Nanobody substitutions against the HTH-type transcriptional repressor CzrA

Target, CzrA: MEKSFENVSNNDLFDLANLFKVFSDSTRIRILFSLFDYEKNVNTISKELNLSQSAISHQLRYLKDSNLVKSQRDGQAMIYALSDRHVKFIIKLGLEHLYEDR

Starting nanobody, numbered sequentially along the chain: QVQLVESGGGMVQPGGSLRLSCAASGFTLRLDAMHWVRRAPGKGPEWVSTIKVVLSSRYYADSVKGRFTISRDNAKNTLYLQMNSLKPEDTALYYCAKEGDDVDSDDDGLDYWGQGTQVTVSS

Modelled complex:
């Protein structure tokens, strides 16, 4: 017998809750939003958000481990992008929901 | 439902100016990259301009650089194209467009278009 919600297990819902915890930080959300248009290196994100490169690198490592960003080496620098369109869509829906409640 | 409605076209002499508007509904215009595309008589679509999300970075086809300006009014959910120093070769049906929101598609093409507004530049 499948778990309580047929094709959606309690472990699935636990994993979903942990995913939203990653989104619950304002710096992480700002980093994800900064990647909406194109991939960027740490220096660019650091300048856009006015945060140190070490702070940005720390958060990008966490986001990468959480599968929200992906990275690729470009010469001596790492470039980062949103891992897929789901990440962008989650943020867009959140913002649109907030705009509806104004 | 996503809808895009262009307006502001018309007839103008060479060297004249027009401002096109694109009223958007069914989505928040500020959160999507938005584009202007034109179709001259007997021709396929030609990309004209794009405004991006994060820094509102603006991009233009070489043929219109310095003459056209893309902008948006977030409060009105409306995209604009200011066209100055118009030339006969700018004569076309002008569309605003956006990419689709289908997360299962790898297609990065423009899925939503308006009906267009005609711009005619002639003496």
């Amino acid at each position: 017998m499948e778990k309580s919600f047929e094709n959606v297990s309690n472990n699935d819902l636990f994993d979903l809750a942990n995913l939203f915890k990653v989104f619950s930080d304002s710096t992480r959300i700002r980093i994800l939003f900064s990647l909406f248009d194109y991939e960027k290196n740490v220096n660019t994100i650091s300048k856009e958000l006015n945060l140190s490169q070490s702070a940005i690198s720390h958060q990008l490592r966490y986001l990468k481990d959480s599968n929200l960003v992906k990275s690729q080496r470009d010469g001596q620098a790492m470039i980062y992008a949103l891992s897929d369109r789901h990440v962008k869509f989650i943020i867009k829906l959140g913002l649109e929901h907030l705009y509806e409640d104004r | 439902q996503v809808q895009l409605v262009e307006s502001g076209g018309g007839m103008v002499q060479p060297g004249g100016s027009l401002r096109l508007s694109c009223a958007a509904s069914g989505f928040t215009l500020r959160l999507d990259a938005m584009h202007w595309v034109r179709r001259a008589p007997g021709k396929g679509p030609e990309w004209v301009s794009t405004i991006k999300v994060v820094l509102s970075s603006r991009y233009y086809a070489d043929s219109v650089k310095g003459r056209f300006t893309i902008s948006r009014d977030n409060a009105k959910n409306t995209l604009y194209l200011q066209m100055n120093s118009l030339k006969p070769e700018d004569t076309a049906l002008y569309y605003c467009a956006k990419e689709g929101d289908d997360v299962d598609s790898d297609d990065d093409g423009l899925d939503y278009w308006g009906q267009g507004t005609q711009v005619t530049v002639s003496s």

All structures and binding outcomes here are computed predictions, not measurements.

Problem: How does the starting nanobody fare with valine in place of Thr28, isoleucine in place of Leu55, phenylalanine in place of Tyr59 and alanine in place of Val103?

Solution: It ranks far lower, with no reliable binding pose, so the starting sequence remains the template for further substitutions. Thr28 in CDR1 rests against target Glu96 and Tyr99, and Val103 in CDR3 against target His86 and Phe89. Alanine may cover those two rings poorly, though no substitution is tested alone.

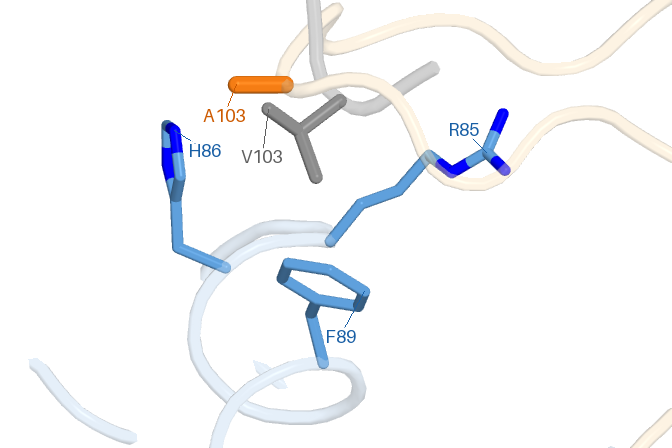
Alanine in place of Val103 near target Arg85, His86 and Phe89, with the old side chain gray, the new orange and target residues blue. In every panel, a dashed line is a polar contact in that particular model; the description keeps to bonds found in a majority of the models.

Problem: What follows from glycine in place of Lys52, lysine in place of Leu55, asparagine in place of Asp102 and proline in place of Val103?

Solution: The design underperforms badly in silico and cannot be placed confidently. The template's Lys52, in CDR2, lies against target Asp37. Losing that side chain is one plausible cause.

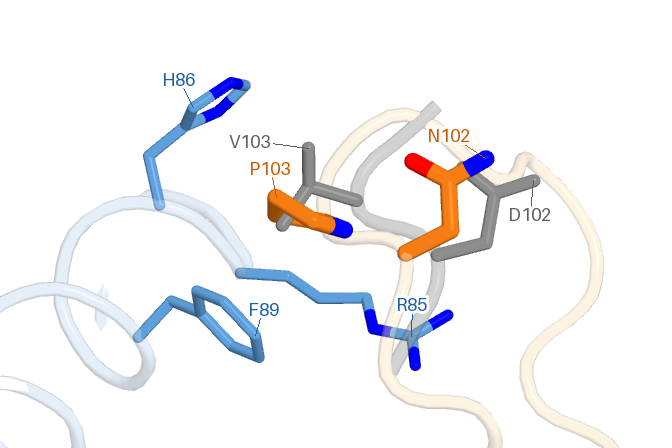
Proline in place of Val103 and asparagine in place of Asp102, near target Arg85, His86 and Phe89.

Problem: What about glycine in place of Lys52, threonine in place of Arg58, asparagine in place of Asp102 and alanine in place of Ser105?

Solution: Predicted binding is far worse, and the pose is uncertain. The template's Asp102 and Ser105 make backbone hydrogen bonds to target Arg85, which new side chains could in principle preserve. Gly52 and Asn102 both recur from the previous design, so either may contribute.

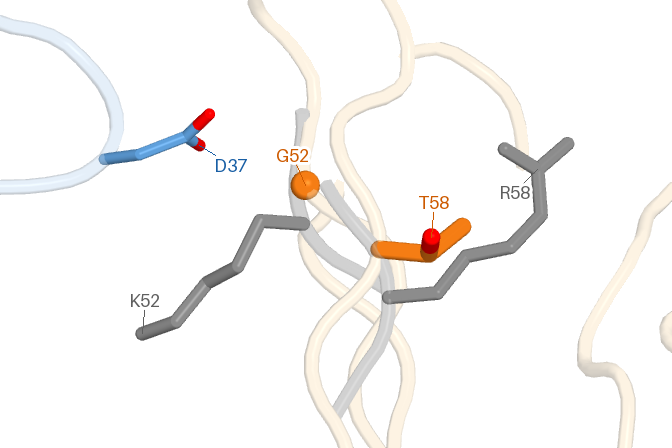
Glycine in place of Lys52 and threonine in place of Arg58, with target Asp37.

Problem: How does a design rank with tyrosine in place of both Thr28 and Lys52, serine in place of Asp102 and glutamate in place of Asp111?

Solution: It ranks higher and becomes the template. Tyr28 keeps the contacts with target Glu96 and Tyr99, while Tyr52 reaches target Tyr38 as well as Asp37. Ser102 retains the backbone bond to target Arg85, and Glu111 has no lasting partner. Nearby, Leu31 gains target Tyr99, and Val53 takes over target Phe36 from Val54. Broader aromatic packing may explain the gain, but the four substitutions share the credit.

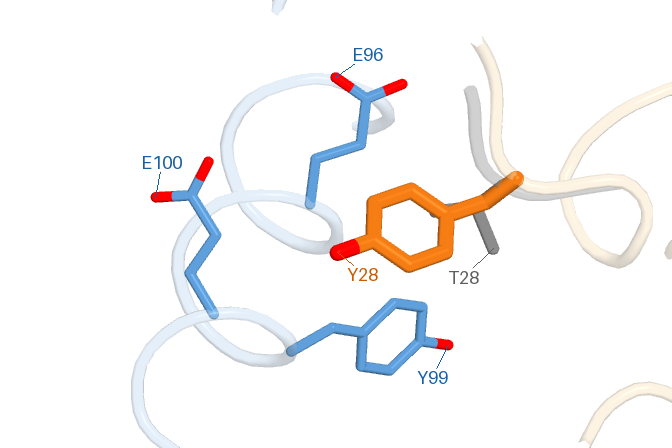
Tyrosine in place of Thr28, near target Glu96, Tyr99 and Glu100.

Problem: What happens in CDR1 with lysine in place of Arg30 and aspartate in place of Leu31?

Solution: The design ranks far lower, without a dependable pose. The template's Arg30 leans on target Tyr99, and its Leu31 nestles among target Lys92, Leu95, Glu96 and Tyr99. Even the charged residues there offer hydrocarbon stems, which probably suit leucine better than a short, charged aspartate.

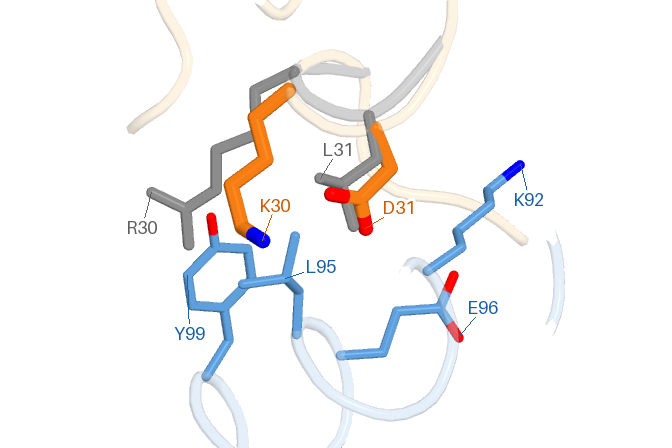
Aspartate in place of Leu31 and lysine in place of Arg30, overlaid on the template's pose near target Lys92, Leu95, Glu96 and Tyr99.

Problem: What is the effect of aspartate in place of Leu31, phenylalanine in place of Tyr52 and alanine in place of both Val54 and Asp101?

Solution: This design is predicted to bind far worse, and no convincing complex emerges. Besides repeating Asp31, it removes Asp101's salt bridge to target Lys92 and trims Val54, which meets target Phe33 and Ser34. Any of these could matter.

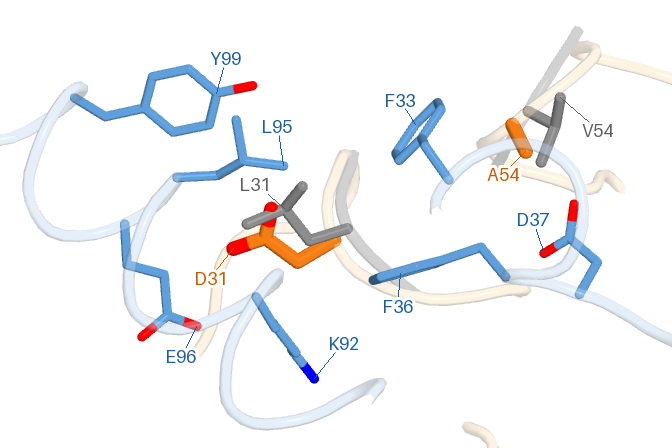
Alanine in place of Val54 and aspartate in place of Leu31, overlaid on the template's pose near target Phe33, Asp37, Lys92 and Tyr99.

Problem: How does the template respond to glycine in place of Tyr52, threonine in place of Arg58, aspartate in place of Ser102 and alanine in place of Ser105?

Solution: The result underperforms in silico. Gly52 only grazes target Asp37 and loses target Tyr38. Asp102 keeps the backbone bond to target Arg85, but neighboring Asp101 loses its salt bridge to target Lys92. Both losses plausibly count.

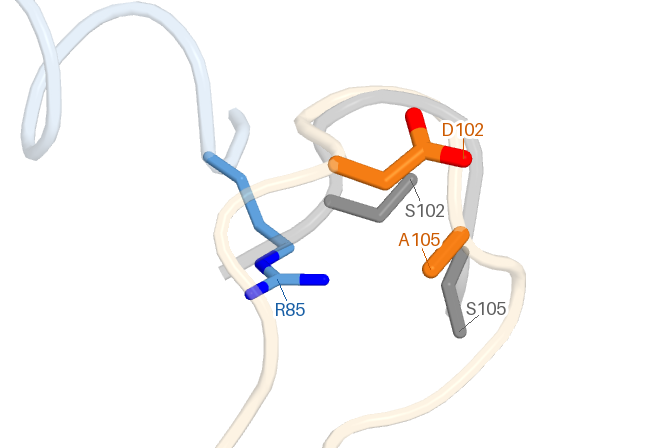
Aspartate in place of Ser102 and alanine in place of Ser105, near target Arg85.

Problem: What comes of tyrosine in place of Asp32 and isoleucine in place of Val54?

Solution: The pair ranks far lower, leaving the pose unresolved. Neutral tyrosine cannot reproduce the salt bridge from CDR1's Asp32 to target Lys92. Isoleucine may also crowd CDR2 where Val54 makes a backbone hydrogen bond to target Asp37.

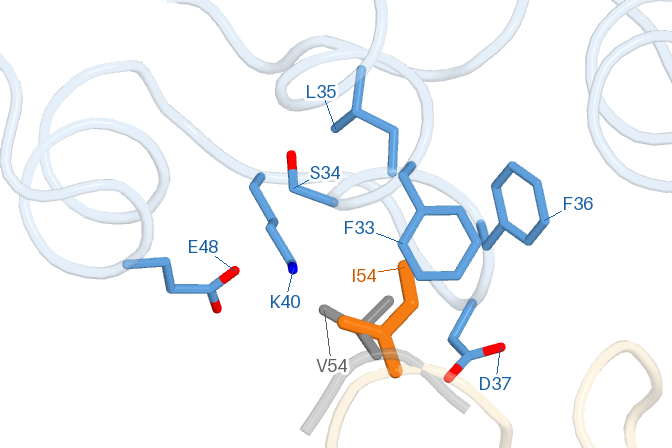
Isoleucine in place of Val54, near target Phe33, Ser34, Phe36 and Asp37.

Problem: What about glutamate in place of Lys98 and threonine in place of Ser102, both in CDR3?

Solution: Modelled binding is far worse, with no trustworthy pose. The template's Lys98 sits near target Lys92, so reversing its charge looks attractive, and the contacts do not explain the drop. Either substitution might distort the loop.

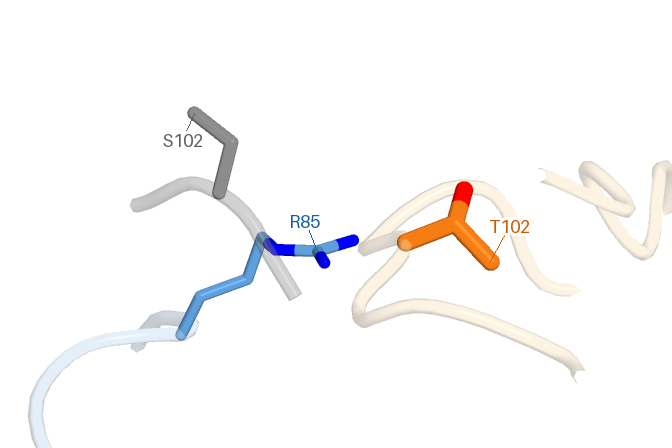
Threonine in place of Ser102, overlaid on the template's pose near target Arg85.

Problem: How do methionine in place of Leu31 and tyrosine in place of Ser105 fare?

Solution: Together they rank lower. Met31 keeps target Lys92 and Leu95 but trades Glu96 and Tyr99 for Phe36, and the binder's Tyr28 also loses target Tyr99. Tyr105 gains target Asp84, apparently too little to offset the rearranged CDR1 packing.

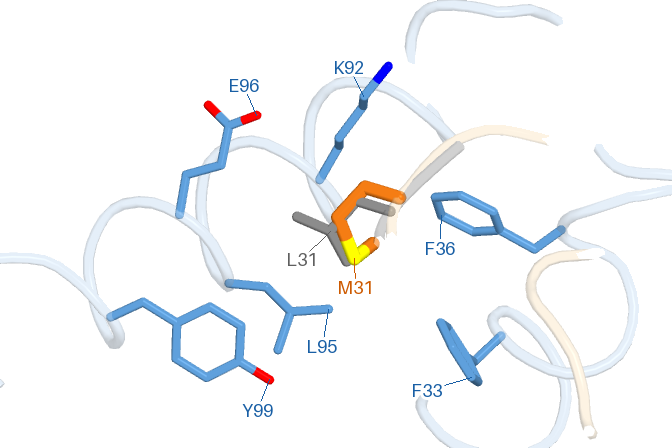
Methionine in place of Leu31, near target Phe36, Lys92, Leu95, Glu96 and Tyr99.

Problem: What results from serine in place of Asp32, phenylalanine in place of Tyr52, alanine in place of Val54 and lysine in place of Gly100?

Solution: The design underperforms heavily in silico. Ser32 gives up the salt bridge to target Lys92, Phe52 loses target Tyr38, and Lys100 loses the backbone bond to target Arg85. These losses seem to dominate, although Ala54 preserves its contacts and Leu31 gains a backbone bond to target Lys92.

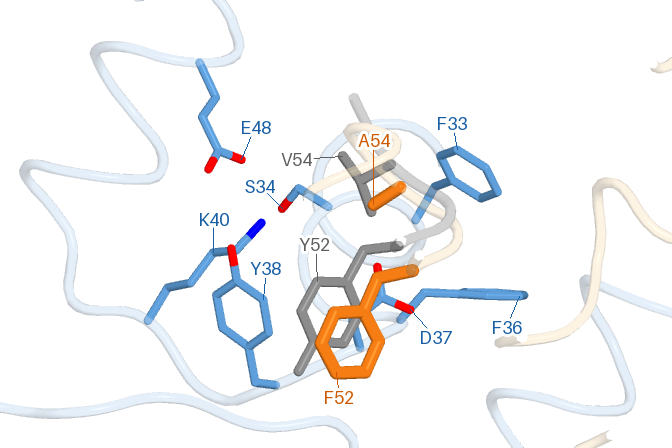
Alanine in place of Val54 and phenylalanine in place of Tyr52, near target Phe33, Ser34, Asp37 and Tyr38.

Problem: What happens with isoleucine in place of Tyr59 and alanine in place of Gly109?

Solution: The design is predicted to bind better and becomes the template. Tyr59 in CDR2 only brushes target Tyr38, and neither Ile59 nor CDR3's Ala109 touches the target consistently. The contacts leave this gain unexplained, though an effect on loop shape is possible.

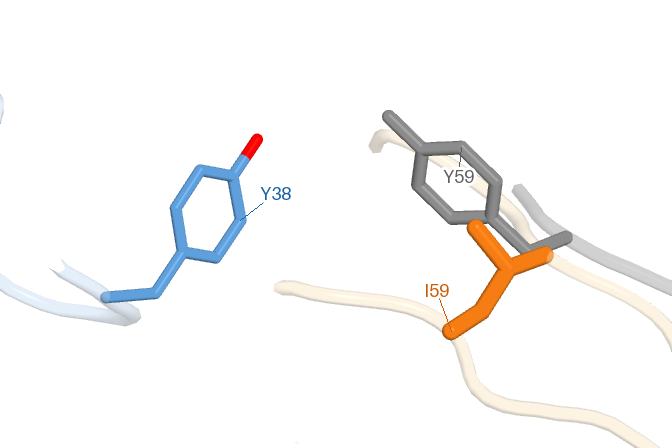
Isoleucine in place of Tyr59, with target Tyr38.

Problem: Where does a design rank with tyrosine in place of Leu31, threonine in place of both Val53 and Ser102, and glutamine in place of Asp101?

Solution: It ranks far lower and has no reliable placement. Tyrosine may be too bulky for Leu31's niche, Thr53 adds polarity where valine meets target Phe33 and Phe36, and Gln101 lacks the charge that pairs with target Lys92. Their effects cannot be separated.

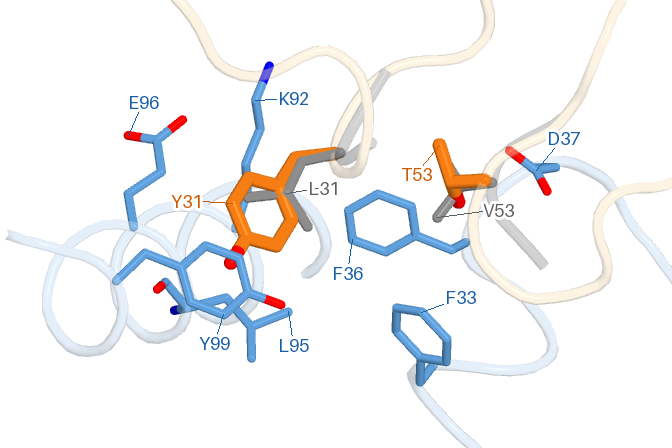
Tyrosine in place of Leu31 and threonine in place of Val53, overlaid on the template's pose near target Phe33, Phe36, Leu95 and Tyr99.

Problem: What follows from phenylalanine in place of Tyr28 and histidine in place of Tyr52?

Solution: Predicted binding is worse. Phe28 keeps target Glu96 and Tyr99 and adds Glu100, while His52 still meets target Asp37 and Tyr38. No lost contact accounts for the decline, so tyrosine's size or hydroxyl may matter at one or both positions.

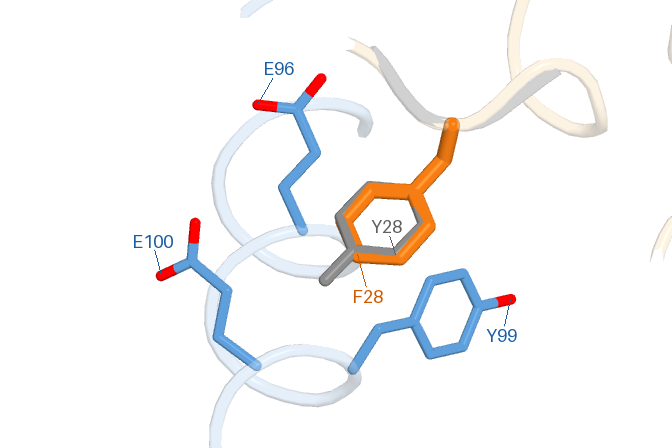
Phenylalanine in place of Tyr28, near target Glu96, Tyr99 and Glu100.

Problem: What is the effect of proline in place of Val103 and tyrosine in place of Asp104?

Solution: The design outperforms the template in silico and replaces it. Pro103 holds target His86 and Phe89 and adds Arg85. Whereas Asp104 has no stable partner, Tyr104 both lies against target His86 and hydrogen-bonds to it. These added contacts, perhaps with a stiffer CDR3, probably help. Pro103 also appears in an earlier, much lower-ranked design, a reminder that a group's outcome cannot judge each member.

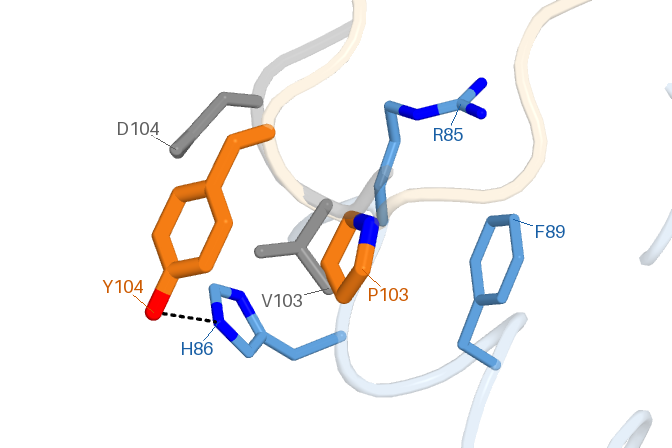
Proline in place of Val103 and tyrosine in place of Asp104, near target Arg85, His86 and Phe89.

Problem: What comes of lysine in place of Tyr52, aspartate in place of Glu99 and glutamine in place of both Pro103 and Tyr104?

Solution: The design ranks far lower, with its pose in doubt. It removes rings that meet target Tyr38, His86 and Phe89. Aspartate may also be too short to keep the salt bridges from the binder's Glu99 to target Arg85 and Lys88.

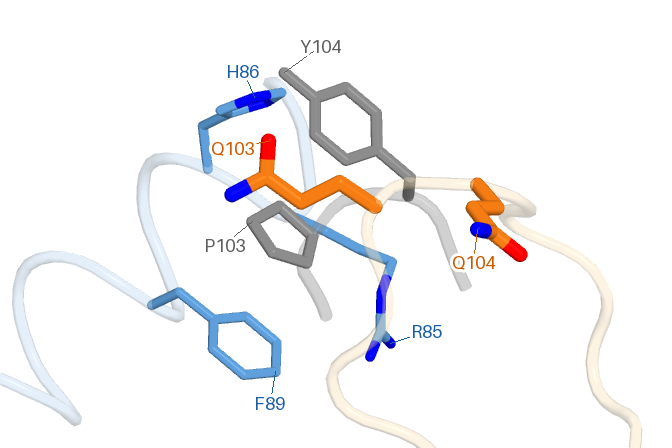
Glutamine in place of Pro103 and Tyr104, overlaid on the template's pose near target Arg85, His86 and Phe89.

The best design carries Tyr28, Tyr52, Ile59, Ser102, Pro103, Tyr104, Ala109 and Glu111. It ranks far higher than the start, and its interface is predicted with moderate confidence.

Final nanobody: QVQLVESGGGMVQPGGSLRLSCAASGFYLRLDAMHWVRRAPGKGPEWVSTIYVVLSSRIYADSVKGRFTISRDNAKNTLYLQMNSLKPEDTALYYCAKEGDSPYSDDDALEYWGQGTQVTVSS

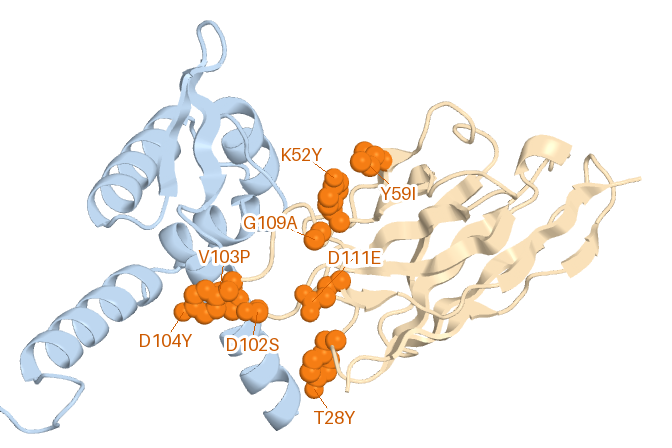
The final complex, with the target pale blue, the binder pale orange and side chains that differ from the start as orange spheres.

The predictions favor contact through all three binder loops, although each positional preference is inferred from grouped substitutions. In CDR1, they favor tyrosine at 28 and leucine at 31 against the target helix bearing Glu96 and Tyr99. In CDR2, they favor tyrosine at 52 against target Asp37 and Tyr38, and compact valines at 53 and 54 beside target Phe33. In CDR3, they favor proline at 103 and tyrosine at 104 around target His86, with small residues at 100 and 102 making backbone bonds to target Arg85. Acids suit the target's basic patch: binder Asp32 and Asp101 pair with target Lys92, and binder Glu99 with target Arg85 and Lys88. The predictions disfavor designs that remove those acids, replace Leu31 or strip position 52 down to glycine.